The binder covered a stretch of beta strands on a DUF4313 domain-containing protein from Bacteroidales. That surface offered a strand edge for backbone pairing, a patch of aromatic and aliphatic side chains, and a charged loop.

The target sequence: MIQTIYKGTDLVFNIKLEDKDGIPFRVRNTSEFILRLYTTNPAEFIECSFKDGDLTGIIEEDRIDKAVINSSDLDKLQSGLIYYSYSFKSPNAMFNDAYYDEVVKGQTNYYLK

The starting design, a 72-residue minibinder: QNVTLRFFSDREEALRFLEEVMAEMEVLEEENLRGPNGVTAVLYILRKKDGEIWVVYFVRLSDGSYTVDISH

A model of the two together, with the target as the first chain:
Amino acid sequence: MIQTIYKGTDLVFNIKLEDKDGIPFRVRNTSEFILRLYTTNPAEFIECSFKDGDLTGIIEEDRIDKAVINSSDLDKLQSGLIYYSYSFKSPNAMFNDAYYDEVVKGQTNYYLK
Amino acid sequence: QNVTLRFFSDREEALRFLEEVMAEMEVLEEENLRGPNGVTAVLYILRKKDGEIWVVYFVRLSDGSYTVDISH
């Protein structure tokens, strides 16, 4: 269930974006995608993104996108349960120009010590 | 860690998917949340029969579309 992650290690998240029918699409195919990870203070976050055609902290593998958070970035967070928030912007009709601020935080199974 | 976001334009389709996700799971917690710009969410903490915990959000975005967010 909850896994303890120690400072000094890297953390990798698998990112799956799916349409209503469960058909996957890639982060590169959005207009903008921003993922933020934080613990105790949502204003002190690590960001992985696709903005202005550039991926930062996101690696494209054959069939999956991965957010990679290196140990030096994790060292900047306070100890605590890791949460995420996200926003995106897609030009296709299914997603319209929707934005999704940090109002809803997703909880992970990782506790940072 | 796997974070899956499934996007819907239609509320009823999102609800049907949510019901499928929650099928045969024990609801440990349910919380209504509100955010800026009209965003709302319902948080579910679910337990599968084998004891695995899933965190699921049913989100209404500011543009009126929906997501179901699954973390496990």
């Amino acid at each position: 269930m909850i896994q303890t992650i120690y400072k000094g290690t890297d953390l990798v998240f698998n990112i799956k974006l799916e349409d209503k029918d469960g058909i996957p699409f890639r982060v590169r195919n959005t207009s903008e995608f921003i993922l933020r990870l934080y613990t105790t203070n949502p204003a002190e976050f690590i960001e992985c993104s696709f903005k202005d055609g550039d991926l930062t902290g996101i690696i494209e593998e054959d069939r999956i996108d991965k957010a990679v958070i290196n140990s030096s970035d994790l060292d900047k967070l306070q100890s605590g349960l890791i949460y995420y928030s996200y926003s995106f912007k897609s030009p296709n009709a299914m997603f319209n120009d929707a934005y999704y601020d940090e109002v809803v935080k997703g909880q992970t199974n990782y506790y940072l010590k | 860690q796997n974070v899956t976001l499934r996007f819907f334009s239609d509320r009823e389709e999102a609800l049907r998917f949510l019901e499928e996700v929650m099928a045969e799971m024990e609801v440990l917690e349910e919380e209504n949340l509100r955010g800026p710009n009209g965003v709302t969410a319902v948080l579910y903490i679910l337990r599968k029969k084998d004891g695995e915990i899933w965190v699921v959000y049913f989100v209404r975005l500011s543009d009126g579309s929906y997501t179901v967010d699954i973390s496990h």

All structures and binding outcomes here were computed, not measured. Each mutant carried one replacement in the binder and was compared with the reference, the best design up to that point.

The first mutant had glutamate in place of Phe8, a first-strand residue that lay against the target's Lys20. It behaved in the prediction as a severely compromised binder. No reliable bound arrangement emerged, so contacts could not explain the loss, though an opposite charge was apparently no substitute for a ring beside that lysine.

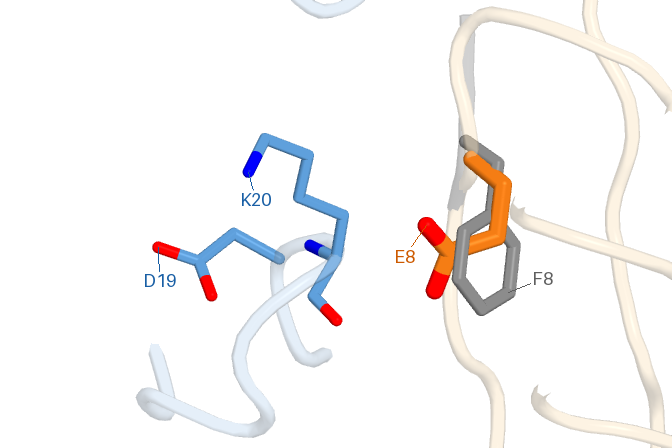
Glutamate (orange) in place of Phe8 (gray), laid onto the reference pose, with target Asp19 and Lys20 in blue. These views use one predicted model apiece and draw its polar contacts as dashes; the text counts only contacts that most of the models share.

Methionine was tried in place of Pro36, which grazed the target's Val103 from the second strand. Modelled binding held steady. The methionine only brushed target Glu102, suggesting a position at the margin of the interface.

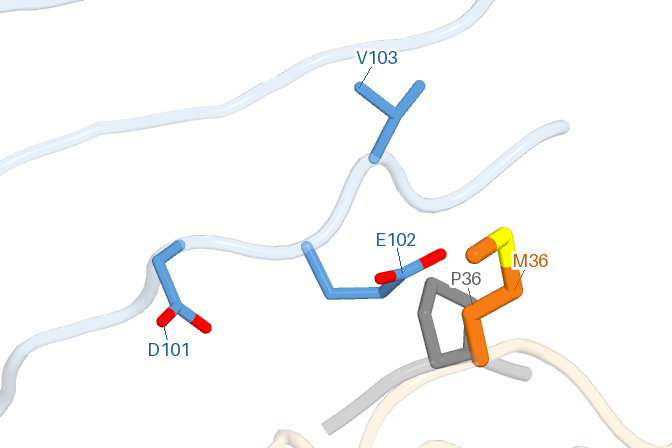
Methionine in place of Pro36, with target Glu102 and Val103.

In the fourth strand, tyrosine went in place of Leu61, which rested on the target's Tyr100. The mutant was expected to bind about as tightly. Tyrosine kept the same partner, so either side chain seemed adequate to cover that ring.

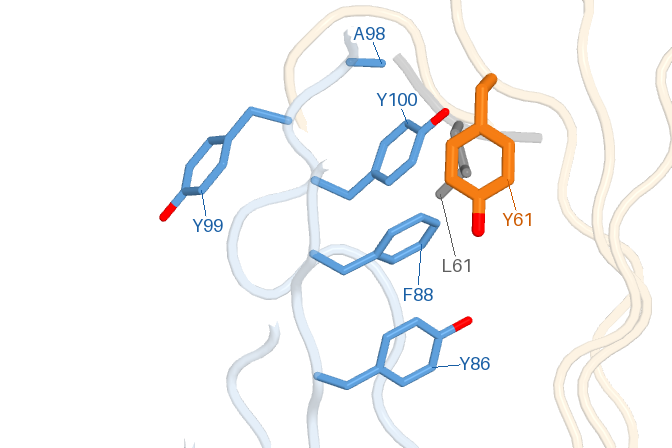
Tyrosine in place of Leu61, with target Tyr86, Phe88 and Tyr100.

Histidine in place of Phe8 put a different ring at the position touching target Lys20. The change badly hurt predicted binding. Again there was no trustworthy pose to inspect, but histidine may have been too small or polar to stand in for phenylalanine.

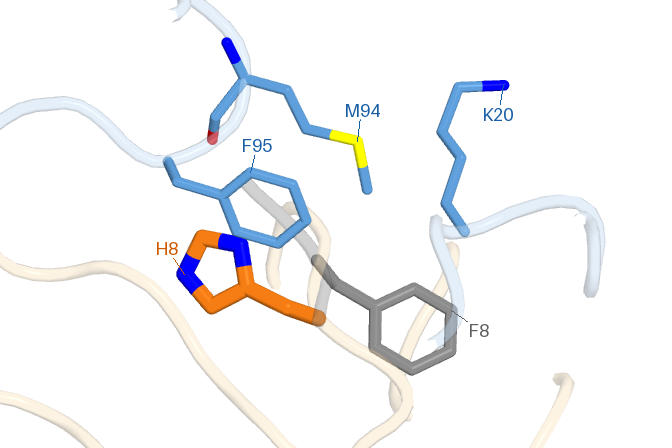
Histidine in place of Phe8, laid onto the reference pose, with target Lys20, Met94 and Phe95.

Next came leucine in place of Glu52, a fourth-strand residue that just reached the target's Met1. Computed affinity was on a par with the reference. Leucine found no lasting partner on the target, which probably left its hydrophobic surface unused.

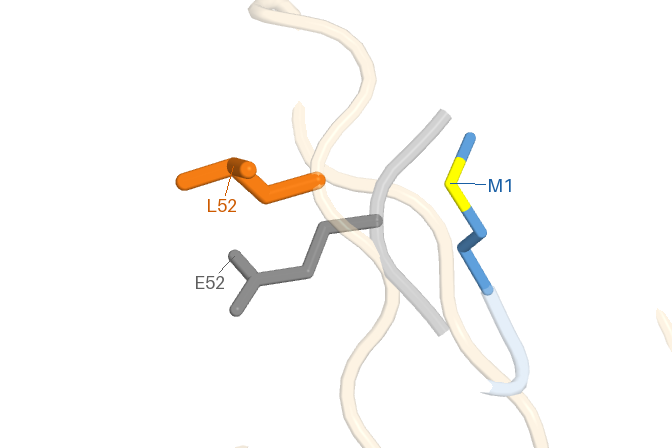
Leucine in place of Glu52, with target Met1.

Back in the first strand, leucine went in place of Asn2, which hydrogen-bonded to target Asn14. This mutant was modelled as equivalent to the reference. Leucine leaned on the target's Asn14 and Lys16, perhaps making up in packing for the lost bond.

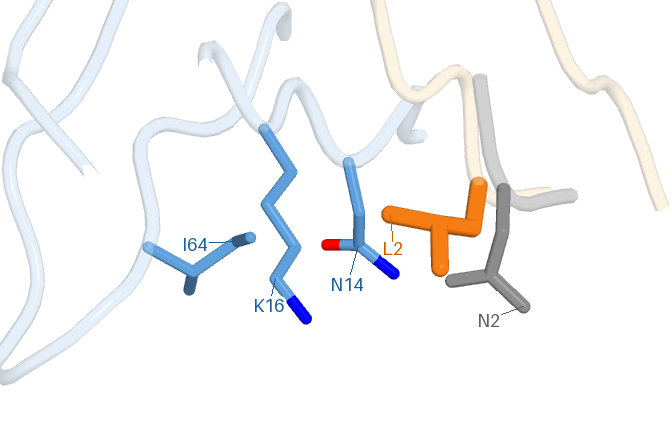
Leucine in place of Asn2, with target Asn14 and Lys16.

Histidine was also tried in place of Asn2, the hydrogen-bond partner of target Asn14. Predicted binding stayed level. Histidine preserved that bond and nestled against the same residue, apparently doing much the same job.

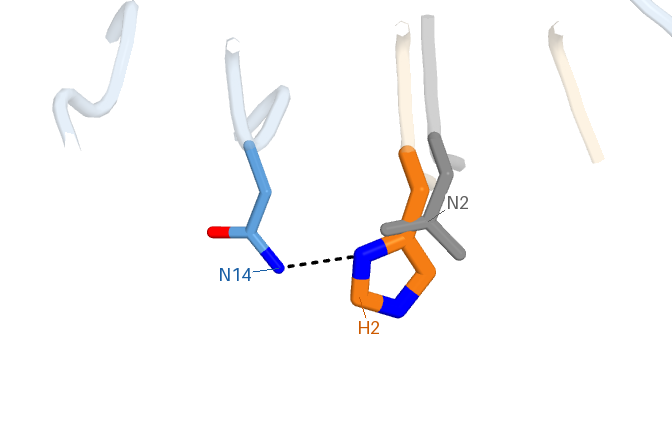
Histidine in place of Asn2, with target Asn14.

Asparagine in place of Glu52 revisited the glancing contact with target Met1. The binder was expected to hold on about as tightly as before. Like leucine, asparagine made no consistent target contact, implying that neither charge nor polarity mattered much here.

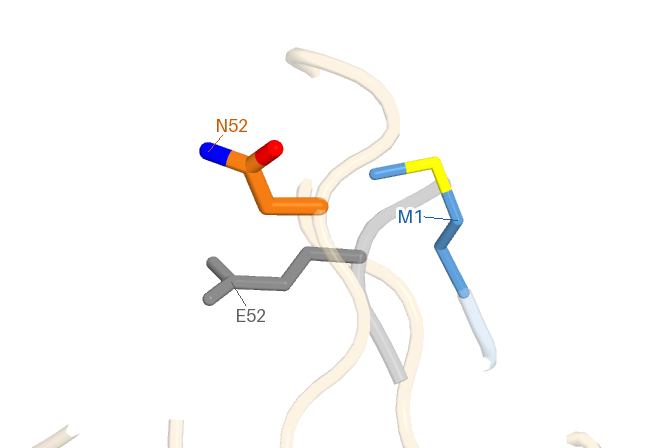
Asparagine in place of Glu52, with target Met1.

Phenylalanine then went in place of Leu5, a first-strand residue whose backbone paired with target Lys16 and Glu18 while its side chain touched Leu17 and Tyr86. The replacement helped predicted binding, and this mutant became the reference. The ring kept those contacts and also reached the target's Phe33 and Tyr84, probably filling the hydrophobic patch more fully in this design.

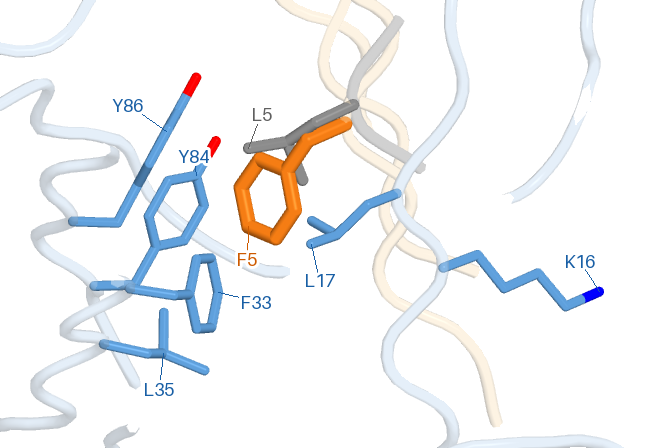
Phenylalanine in place of Leu5, with target Leu17, Phe33, Tyr84 and Tyr86.

At the binder's N-terminus, arginine went in place of Gln1, which touched target Phe13 and Tyr110 and hydrogen-bonded to Gln3 and the backbone of Asn14. Computed affinity showed a gain, and arginine was carried forward alongside Phe5. It retained those partners and added target Ile5 and further backbone hydrogen bonding with Asn14. No salt bridge appeared, so its reach may have mattered more than its charge.

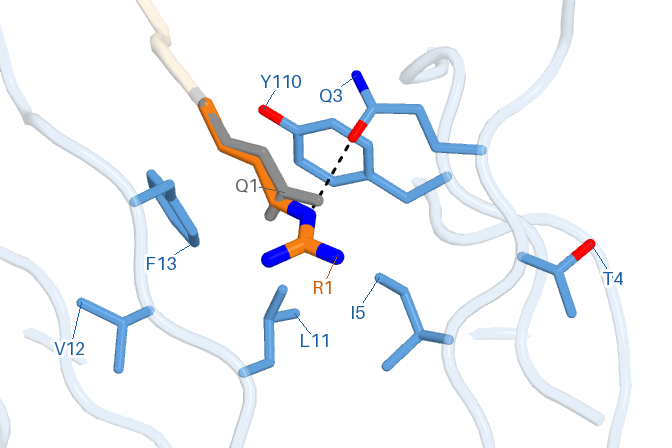
Arginine in place of Gln1, with target Gln3, Ile5, Phe13 and Tyr110.

The next mutant had leucine in place of Val3, which sat against target Phe13 and paired its backbone with Asn14 and Lys16. It behaved as an improved binder in the prediction and became the reference. Leucine extended to the target's Leu35 and Tyr84 as well, suggesting that the longer side chain fitted the nonpolar surface better. Elsewhere, the binder's Ile53 met target Ile2, and its Ser71 hydrogen-bonded to target Asn109.

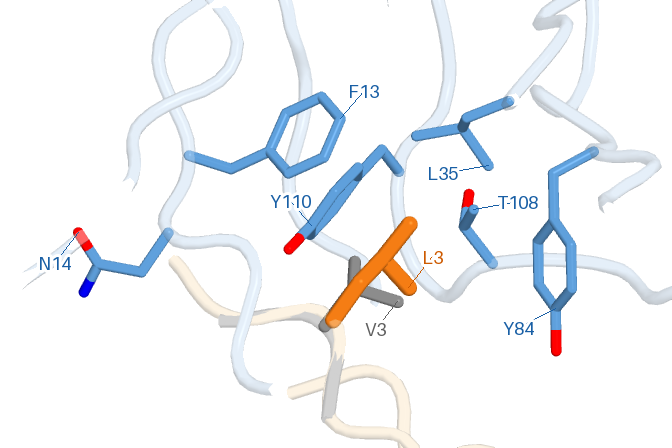
Leucine in place of Val3, with target Phe13, Leu35 and Tyr84.

Threonine was tried in place of Leu3, which now spanned target Phe13, Leu35 and Tyr84. Modelled binding dropped sharply. The backbone pairing and the Phe13 contact survived, but Leu35 and Tyr84 were out of reach. Threonine is as short as valine and carries a hydroxyl, likely a poor match for such oily surroundings.

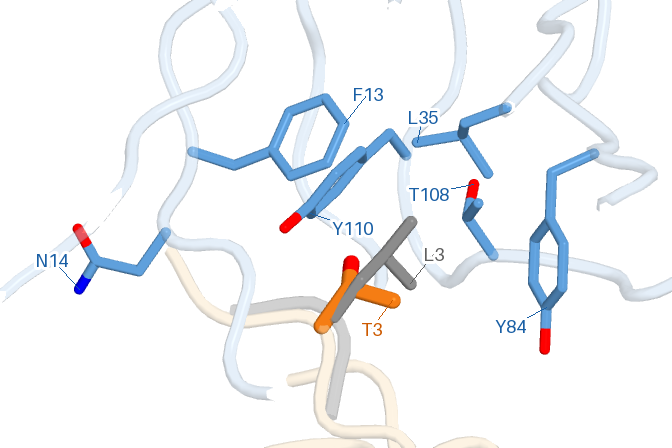
Threonine in place of Leu3, with target Phe13, Leu35 and Tyr84.

Leucine in place of Phe5 restored the starting residue where the ring touched target Leu17, Tyr84 and Tyr86. This was predicted to leave binding about as tight, and the reference kept Phe5. Leucine contacted the target's Leu17, Phe33 and Tyr86. With the binder's Leu3 now covering Tyr84 and Leu35 on the target, the larger ring may have become less important.

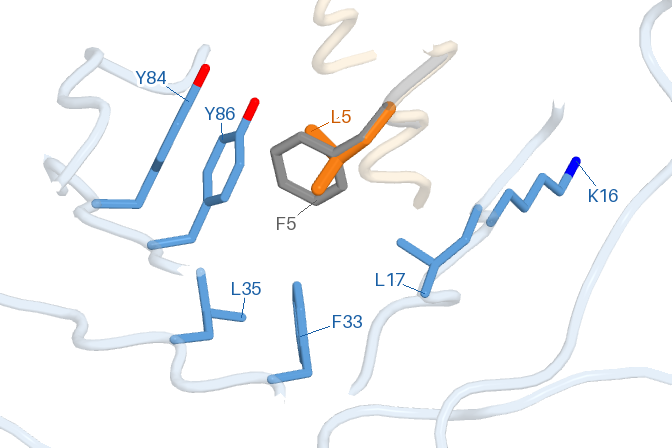
Leucine in place of Phe5, with target Leu17, Phe33, Tyr84 and Tyr86.

Tryptophan in place of Phe8 enlarged the ring resting on target Lys20. The change hurt computed binding. Tryptophan still touched the lysine, but the binder's Glu13 lost its salt bridge to it, and Arg6 lost contact with it too. The bulkier ring may have disturbed how the lysine sat.

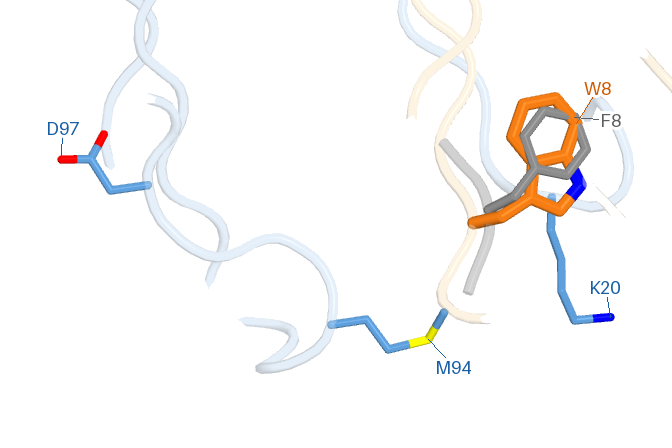
Tryptophan in place of Phe8, with target Lys20, Met94 and Asp97.

Tyrosine in place of Phe8 added a hydroxyl to that same ring beside target Lys20. Predicted affinity roughly matched the reference, which stayed unchanged. Tyrosine maintained the contact, and although the binder's Arg6 again let go of the lysine, the Glu13 salt bridge survived. A single six-membered ring seemed to suit the space.

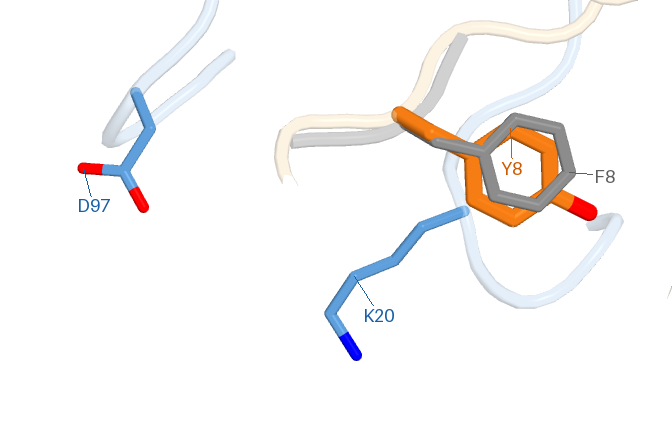
Tyrosine in place of Phe8, with target Lys20 and Asp97.

Valine went in place of Arg6, a first-strand residue that formed a salt bridge with target Glu18 and lay alongside Lys20. The mutant was modelled as a weaker binder. Valine still touched Glu18 but could neither pair with its charge nor reach Lys20, which probably accounted for the loss.

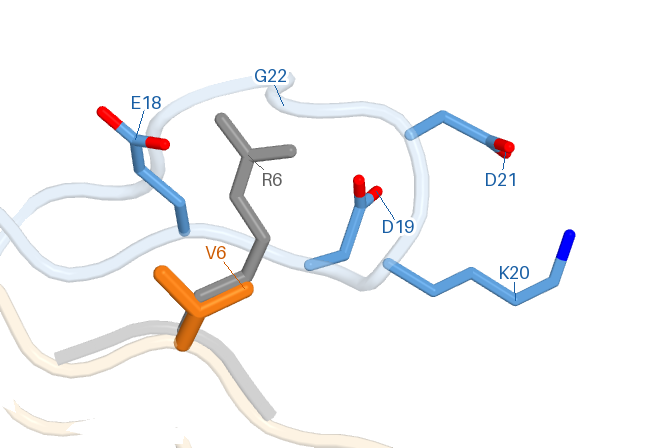
Valine in place of Arg6, with target Glu18 and Lys20.

Glutamine was then tried in place of Arg6, at the same salt bridge to target Glu18. Predicted binding fell. Glutamine touched Glu18 and hydrogen-bonded to the backbone of target Asp19, but this neutral contact apparently could not replace a long, positively charged side chain.

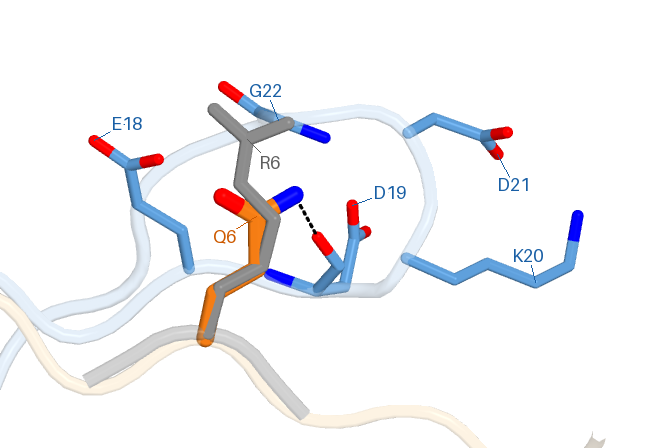
Glutamine in place of Arg6, with target Glu18, Asp19 and Lys20.

The best design overall combined arginine in place of Gln1, leucine in place of Val3 and phenylalanine in place of Leu5. It was predicted to bind far better than the starting design, with a confidently modelled interface.

Its sequence: RNLTFRFFSDREEALRFLEEVMAEMEVLEEENLRGPNGVTAVLYILRKKDGEIWVVYFVRLSDGSYTVDISH

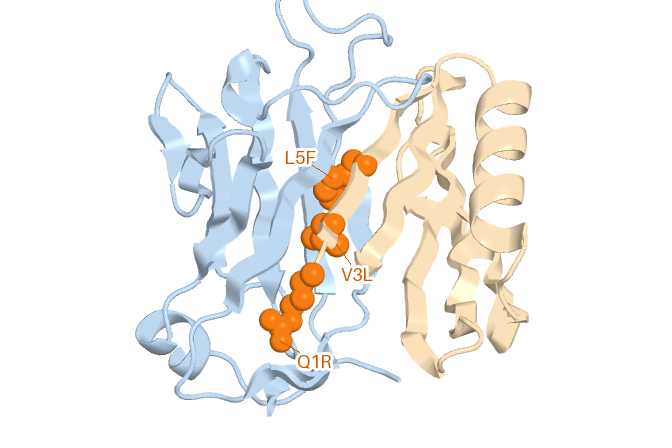
The final complex, with the target in pale blue, the binder in pale orange and the side chains that differ from the start as orange spheres.

Against this target, the predictions favored a binder whose first strand paired its backbone with the target from Asn14 to Lys20 and laid hydrophobic side chains over the neighboring patch. Binder position 3 did best with leucine. Position 5 suited phenylalanine, although leucine served about as well once Arg1 and Leu3 were present. The binder's Phe7, never varied, sat among target Leu17, Phe25, Phe88 and Phe95, while its fourth and fifth strands covered the target's C-terminal stretch.

Around that core, the predictions favored arginine at binder position 1, arginine at position 6 to pair with target Glu18, and phenylalanine or tyrosine at position 8 against target Lys20. Binder positions 2, 36, 52 and 61 tolerated the replacements tried without gaining from them. The choices to avoid were a short polar residue at position 3, loss of the positive charge at position 6, and glutamate, histidine or, less severely, tryptophan at position 8.